# Substitution trials on a minibinder against a PqqD family protein

The target is a PqqD family protein from the Terrabacteria group, or possibly one domain of it.

Target sequence: MVSMRVSLPADVLVRRLKTESVLLSLRSEQYFGLDAVGTRMWEVLTTSESVEAACTLLLGEYDVEAAVLRQDALNLIAELVRHGLLETSDE

Starting binder sequence: NSLNAKIFRFYLLKPESSSLSDEEKKEYKKKIEKEKKIIRLGKEAGGEDDKEILEEIFKEFFKEIFKFLKKYEIKKSNNPFLKYLLKKLQ

This is the structural model for those sequences.
Amino acid sequence: MVSMRVSLPADVLVRRLKTESVLLSLRSEQYFGLDAVGTRMWEVLTTSESVEAACTLLLGEYDVEAAVLRQDALNLIAELVRHGLLETSDE
Amino acid sequence: NSLNAKIFRFYLLKPESSSLSDEEKKEYKKKIEKEKKIIRLGKEAGGEDDKEILEEIFKEFFKEIFKFLKKYEIKKSNNPFLKYLLKKLQ
Repeated sequence: MVSMRVSLPADVLVRRLKTESVLLSLRSEQYFGLDAVGTRMWEVLTTSESVEAACTLLLGEYDVEAAVLRQDALNLIAELVRHGLLETSDE
Repeated sequence: NSLNAKIFRFYLLKPESSSLSDEEKKEYKKKIEKEKKIIRLGKEAGGEDDKEILEEIFKEFFKEIFKFLKKYEIKKSNNPFLKYLLKKLQ
């Protein structure tokens, strides 16, 4: 099973709205918005011990197949890493 | 089915707006200067206490600029996240 962990880079500022989020990359000086689903996934990913643990928790919150959820989480991670909004590490 | 999480890349303030009055242009310029200050301070910040304070400043700035954008039709820009937020907050 994947033991990848994600974390918020130090050069990203986050403002939580009601159900959405705004992220400011200090490095690129660009703003990014996350919709409600993206915000919840991001929150669970950044506060869990691993992507595996995050997906387990999210499966209790969303009515989707486990394989679909895992792929959605990996796609979101890949997009956020590409924009410098997340960092990954393997343990 | 898929969760379809959406990410929007945008500028909060754009350098142009031909529809603003002279007074509105002055206010717009002040918002730009505040944005530049937040970015500069963020690049200079050290430690988690500095970041926490900076995020509070960012939070207050975002409140100010969102009111400004709603009031002065800058929302007519092609910013998909601001359009999404305006629909959700109505």

All structures and outcomes are computed rather than measured, with each effect drawn from a comparison of predicted interfaces.

Trial 1. With L54F/F61N installed, the binder is predicted to be far inferior to the parent sequence, the best design so far. Both positions lie in the binder's second helix, where L54 rests against target L13 and F61 grazes target Y31. The variant cannot be placed reliably on the target. A bulky ring at 54 may crowd L13, or asparagine may destabilize the helix, but the swaps cannot be judged separately. Neither is kept.

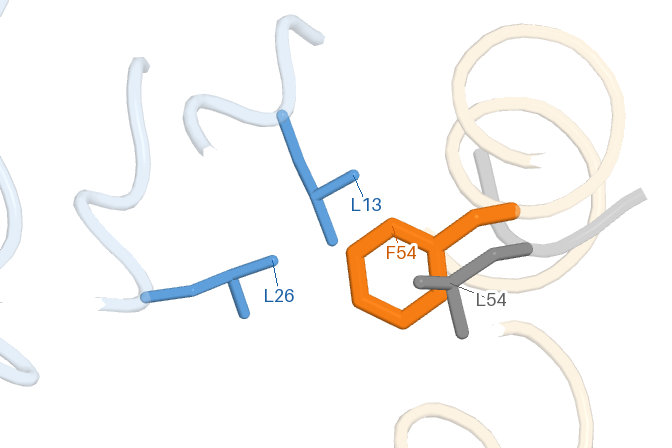
L54F near target L13 and L26, with the variant overlaid on the earlier pose; the old side chain is gray, the new one orange and target residues blue. In every panel, a dashed line is a polar contact in that particular model; a bond that most other predictions lack is treated as absent in the text.

Trial 2. Comparing F62P/F81H with the parent sequence, the predicted advantage lies heavily with the parent. Binder F62, in the second helix, covers target R15, L17 and V22, while F81, in the third, lies against target G33. The variant has no dependable binding arrangement. Proline tends to break helices and histidine is more polar than phenylalanine, so either could be responsible. Both are dropped.

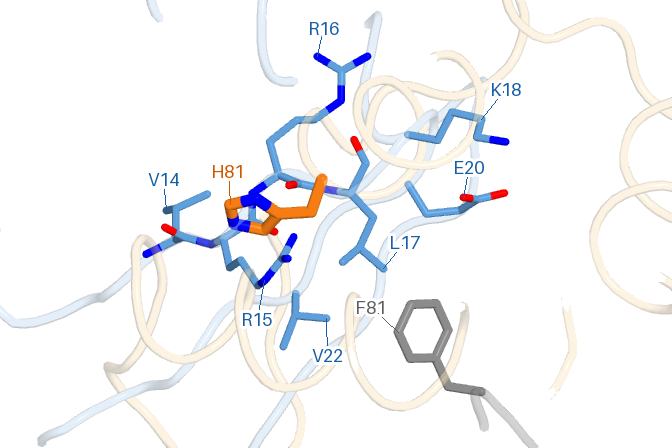
F81H overlaid on the earlier pose, with target R15, L17, E20 and V22 among the residues drawn.

Trial 3. Introducing K6R raises the binder's predicted affinity. In the binder's N-terminal loop, arginine does what lysine did, lying against target D35 and hydrogen bonding to it through the main chain. Elsewhere, binder I7 gains contact with target F32, and binder K88 with target E20. A positive charge suits a neighboring aspartate, but the unchanged local contacts do not explain why arginine is preferred. K6R enters the parent sequence.

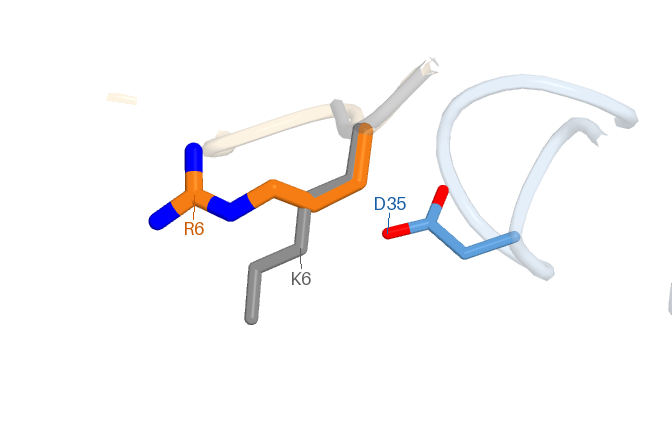
K6R beside target D35.

Trial 4. With N4D/L89R in place, the binder is expected to bind much less well. N4, in the N-terminal loop, only brushes target D35, and L89, at the end of the third helix, only brushes target L17. No reliable pose emerges for the variant. Repulsion between the aspartates and a charge beside a hydrophobic leucine are both possible, untested causes. The pair is discarded.

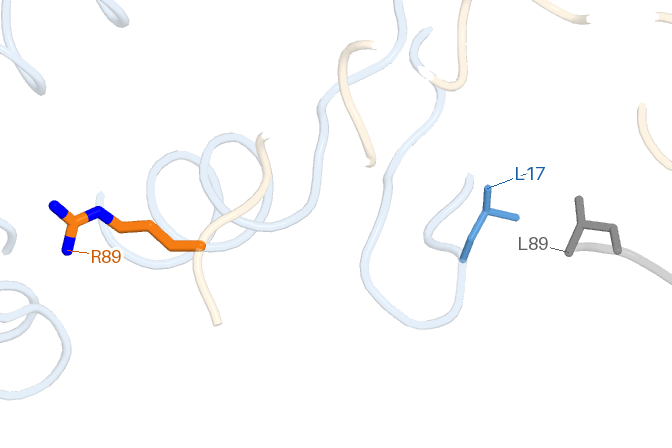
L89R near target L17, overlaid on the earlier pose.

Trial 5. Y84W, set against the parent sequence, is much weaker in the predictions. Y84, in the binder's third helix, leans on target E20 and hydrogen bonds to it. Tryptophan still touches E20 but lacks the hydroxyl and loses that bond, and binder K88 loses both its packing and its salt bridge with the same glutamate. The larger ring seems to disturb the polar contacts around this acid. Tyrosine stays.

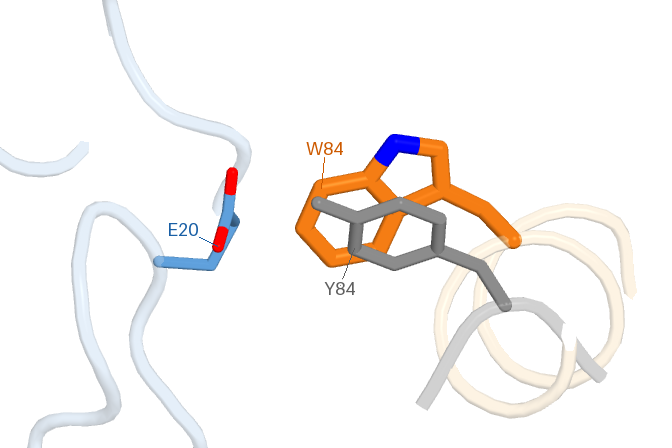
Y84W beside target E20.

Trial 6. K88R is estimated to diminish binding. Near the end of the binder's third helix, K88 hydrogen bonds to target T19 and both packs against and forms a salt bridge with target E20. Arginine keeps the polar interactions but loses the packing, and binder R9 now sits close to the like-charged target R82. Either difference could contribute, and the swap is not adopted.

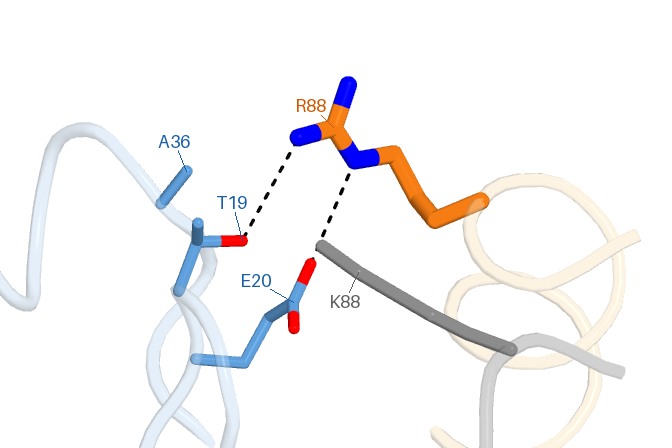
K88R with target T19, E20 and A36, the old binder overlaid on the new pose.

Trial 7. With K88I installed, the binder is predicted to be greatly inferior. Isoleucine touches target E20 but can make neither the salt bridge to it nor the hydrogen bond to target T19. Binder L85 also leaves target L17, although binder A5 gains contact with target L76. The loss is larger than with arginine, suggesting that the positive charge matters here. Lysine is retained.

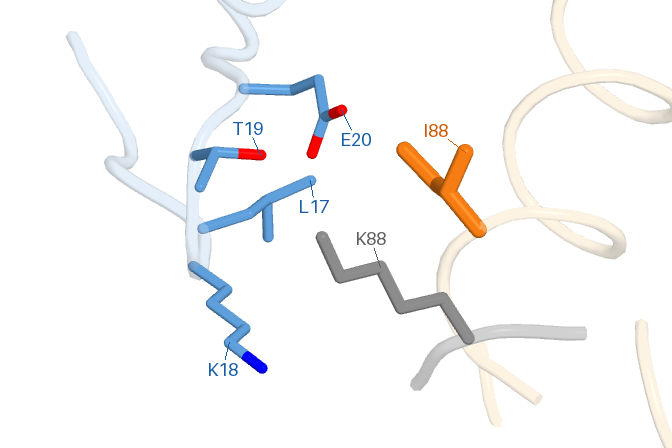
K88I near target L17, K18, T19 and E20.

Trial 8. Between G42A and the parent sequence, predicted binding is about tied. G42, in the binder's first helix, scarcely reaches target L26, whereas the added methyl group packs against this loop residue. There is evidently room for alanine, but so small a hydrophobic contact brings no clear gain. The parent sequence is unchanged.

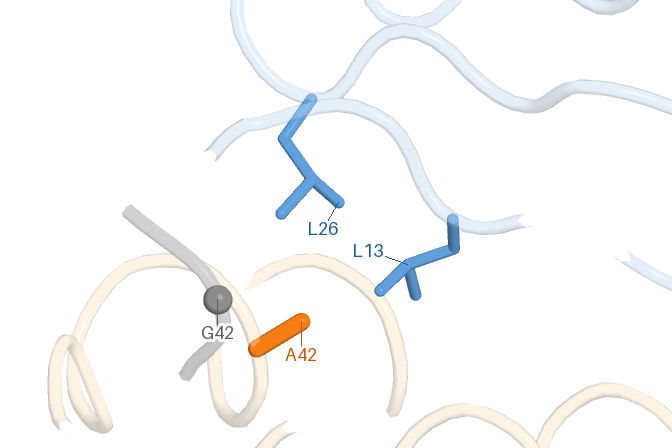
G42A near target L13 and L26.

Trial 9. Introducing N1L sharply lowers predicted affinity. The binder's first residue makes only glancing contact with target V64 and V68, and leucine might seem a good match for these valines. Yet the variant cannot be positioned with confidence. The sparse original contacts do not account for so large an effect, and asparagine stays.

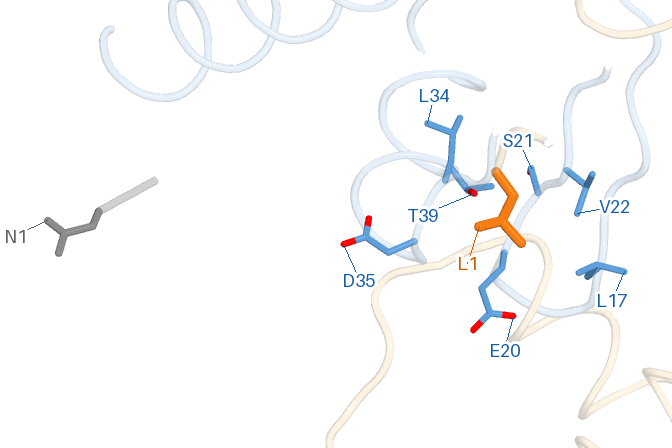
N1L overlaid on the earlier pose, with target E20, V22, L34 and D35 among the residues drawn.

Trial 10. With I7W in place, the binder is expected to bind far worse. I7, on the binder's strand, fits between target strand residues F32 and L34 and target helix residues L76, E79 and L80. The tryptophan variant has no trustworthy pose. This largely hydrophobic pocket is probably too small for an indole ring, and the swap is rejected.

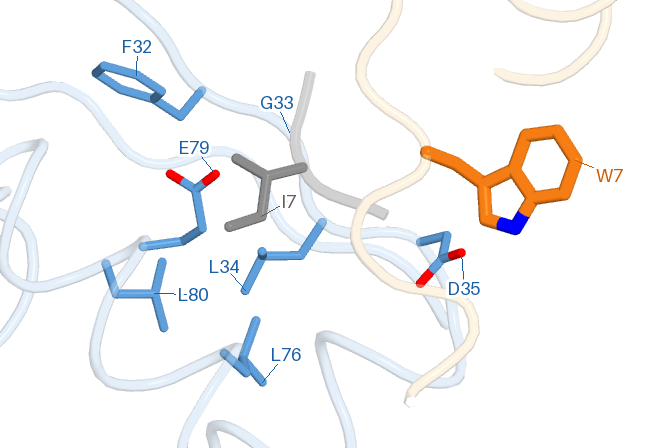
I7W overlaid on the earlier pose among target F32, L34, L76, E79 and L80.

Trial 11. S2K is modelled as much weaker than the parent sequence. S2, in the binder's N-terminal loop, hydrogen bonds to D72 on a target helix. Lysine could in principle pair with that acid, but the variant finds no well-defined placement. The site may need a short donor more than a complementary charge on a long, flexible chain. Serine remains.

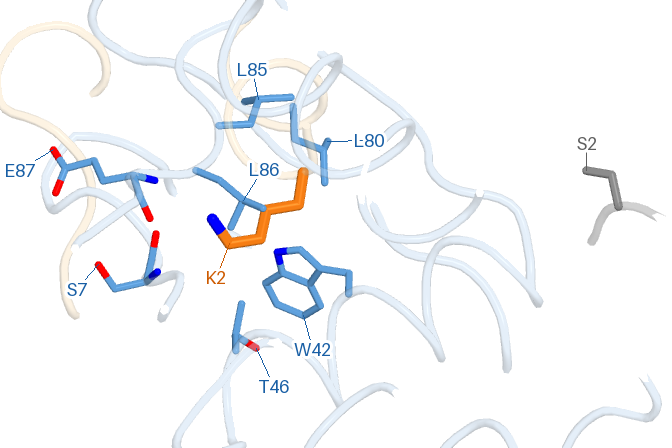
S2K overlaid on the earlier pose, with target W42, L80, L85 and L86 among the residues drawn.

Trial 12. R9Q is estimated to boost binding. On the binder's strand, glutamine lies against target F32 just as arginine did, so the contacts offer no direct explanation. One possibility is that a neutral side chain avoids repulsion from target R82, although R9 was noted close to that residue only in the variant of trial 6. R9Q joins K6R in the parent sequence.

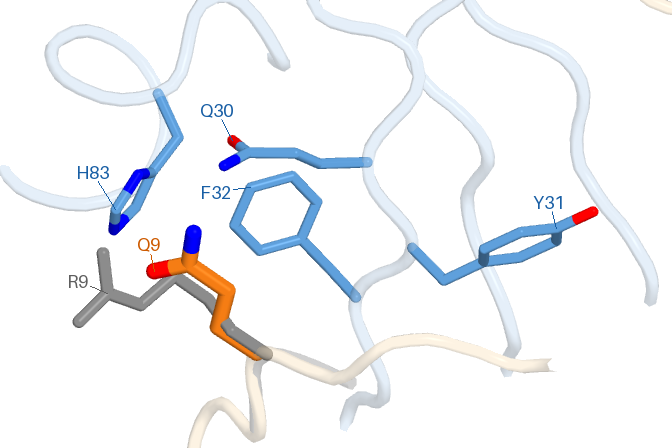
R9Q with target Q30, Y31, F32 and H83.

Trial 13. With I7V installed, the binder is predicted to be roughly equivalent. Valine keeps the strand's contacts with target L34, E79 and L80 but no longer reaches target F32 or L76. Taken with I7W, this suggests that the pocket tolerates a slightly smaller branched side chain much better than a bulky one. With no gain, isoleucine is kept.

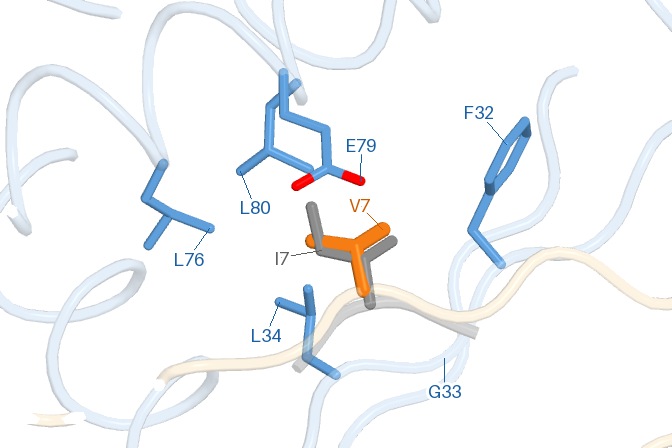
I7V among target F32, L34, L76, E79 and L80.

Trial 14. K88R, now compared with a parent sequence carrying R9Q, gives a near tie in predicted binding. In this background binder K88 makes just the salt bridge to target E20, and arginine reproduces it. The penalty of trial 6 may be absent because there is no packing left to lose, or because binder position 9 no longer carries a charge. Lysine again stays.

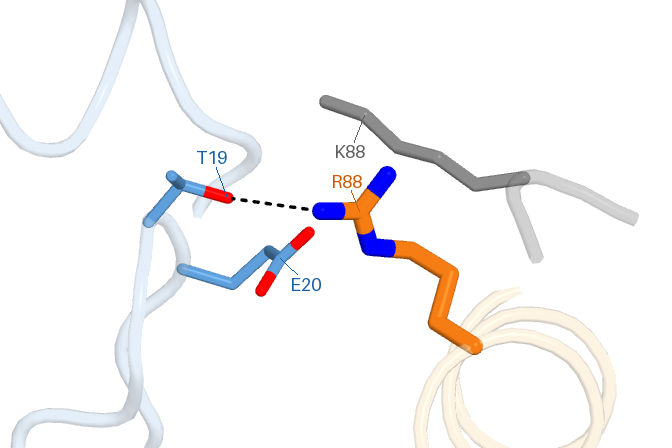
K88R with target T19 and E20, the old binder overlaid on the new pose.

Trial 15. Introducing E35P greatly reduces predicted affinity. E35, in the binder's first helix, rests on target Y31 and hydrogen bonds to it. Proline makes no lasting contact with the target, and binder E55 also loses its hydrogen bond to the main chain of target V14. Loss of the tyrosine's polar partner and distortion of the helix may both contribute. The swap is set aside.

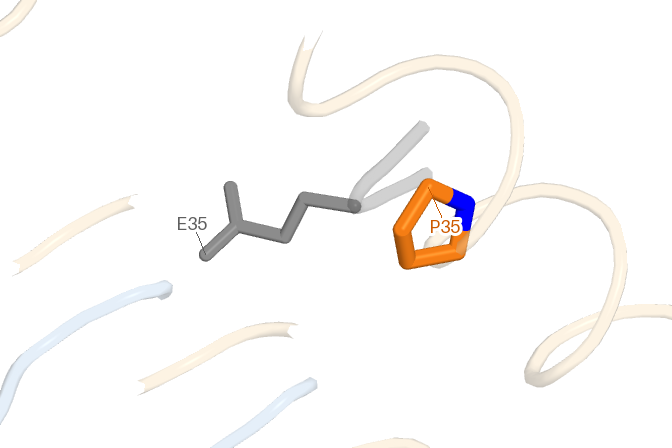
E35P, with the old binder overlaid on the new pose and no target residue close enough to be drawn.

Trial 16. With F10I in place, the binder is expected to bind much more weakly. F10 pairs its main chain with target Y31, while its side chain covers target V22, Y31 and F32. Isoleucine is hydrophobic and well suited to strands, yet the variant yields no credible complex. A branched aliphatic group probably cannot replace the flat ring on this surface. The parent sequence stands.

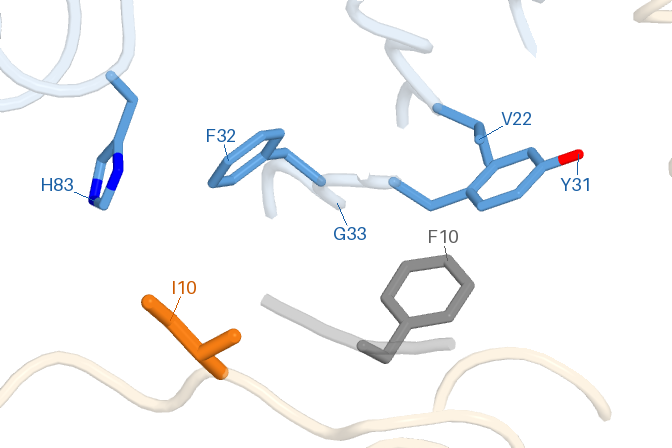
F10I overlaid on the earlier pose near target V22, Y31, F32 and G33.

Trial 17. F10L, relative to the parent sequence, is far weaker by prediction. Leucine preserves the strand pairing and touches the same target residues. Elsewhere, binder K43 stops packing on target E29 and binder K51 loses its hydrogen bond to the main chain of target P9, while binder F81 gains contact with target D35. Together with F10I, this implies that the ring's size or shape helps seat the binder. Phenylalanine is retained.

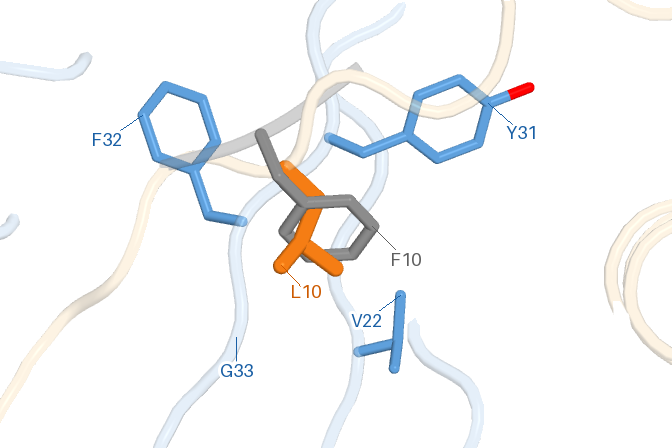
F10L beside target V22, Y31, F32 and G33.

Trial 18. F8H/Y11P is estimated to improve binding. On the binder's strand, H8 keeps the main-chain hydrogen bond to target G33 and now also packs against it. In the following loop, Y11 had no persistent target contact, whereas P11 lightly touches target Y31. Binder A5, Q9 and L12 gain contacts with target L76, Q30 and E29, respectively. Binder F10 leaves target F32, F81 leaves target G33, and K51 loses its bond to target P9. Histidine may fit better over the glycine, or proline may stiffen the loop, but neither swap is tested alone. Both enter the parent sequence.

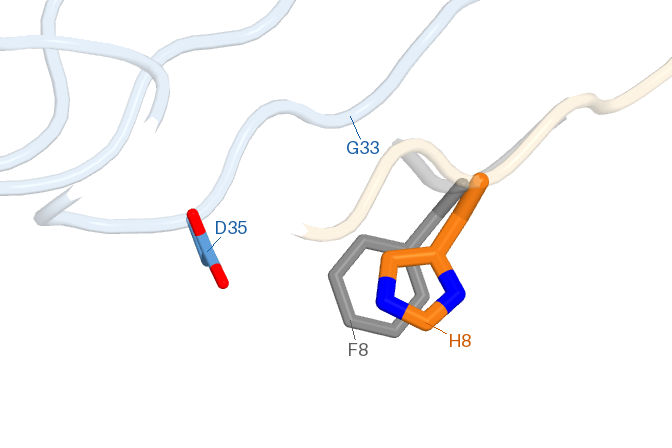
F8H near target G33 and D35.

Trial 19. With L54M installed, the binder is predicted to be far inferior. Methionine fails to hold the contact that L54 makes from the second helix to target L13, and the binder shifts. Binder Q9 and L12 leave target Q30 and E29, and binder E35 loses its hydrogen bond to target Y31. New contacts from binder F10, K36 and F61 to target F32, E29 and L24, respectively, apparently do not compensate. Leucine's compact, branched shape may hold this helix in register, and it is kept.

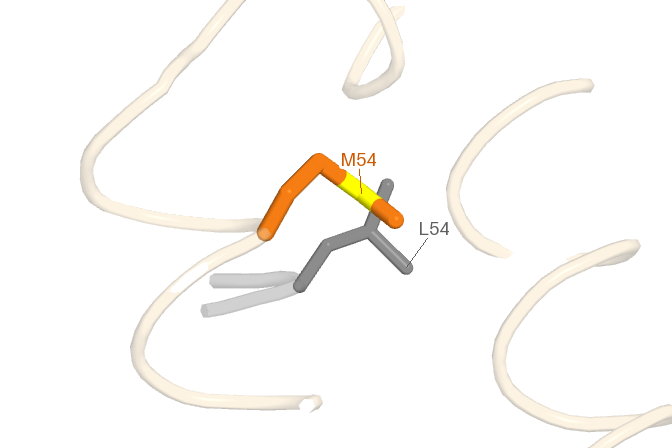
L54M, with the old binder overlaid on the new pose and no target residue near enough to appear.

The best design overall carries K6R/F8H/R9Q/Y11P. Its interface is confidently modelled, and it is predicted to bind far better than the starting binder.

Final binder sequence: NSLNARIHQFPLLKPESSSLSDEEKKEYKKKIEKEKKIIRLGKEAGGEDDKEILEEIFKEFFKEIFKFLKKYEIKKSNNPFLKYLLKKLQ

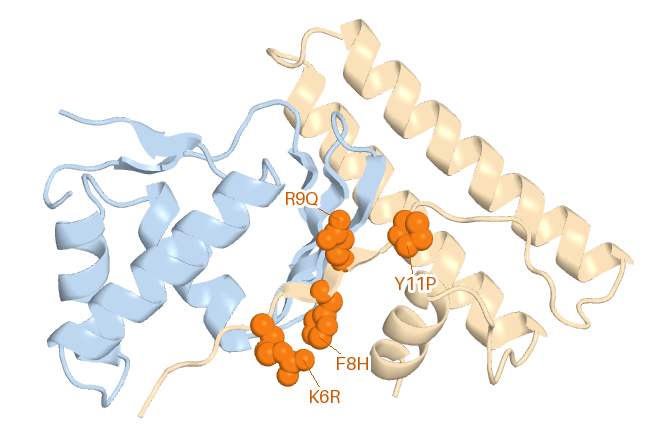
The final complex, with the target pale blue, the binder pale orange and the side chains that differ from the start as orange spheres.

The predictions favor a binder that pairs its main chain with target Y31, G33 and D35, and all the retained swaps lie in or beside that binder segment. They favor arginine at binder position 6, a modest branched hydrophobic residue at 7 for the pocket by target L34 and L80, neutral glutamine at 9, and phenylalanine at 10 against target Y31. Histidine at 8 and proline at 11 are supported only as a pair.

Around this core, the predictions favor binder S2 bonding to target D72, E35 bonding to target Y31, L54 against target L13, tyrosine over tryptophan at 84, and a positive charge at 88 facing target E20. Binder L3, F58 and F62 also supply broad hydrophobic contact, though none is tested alone. The predictions disfavor a bulky ring at 7, aliphatic replacements at 10, proline within the contacting helices, methionine at 54, and leucine or lysine at positions 1 and 2, respectively.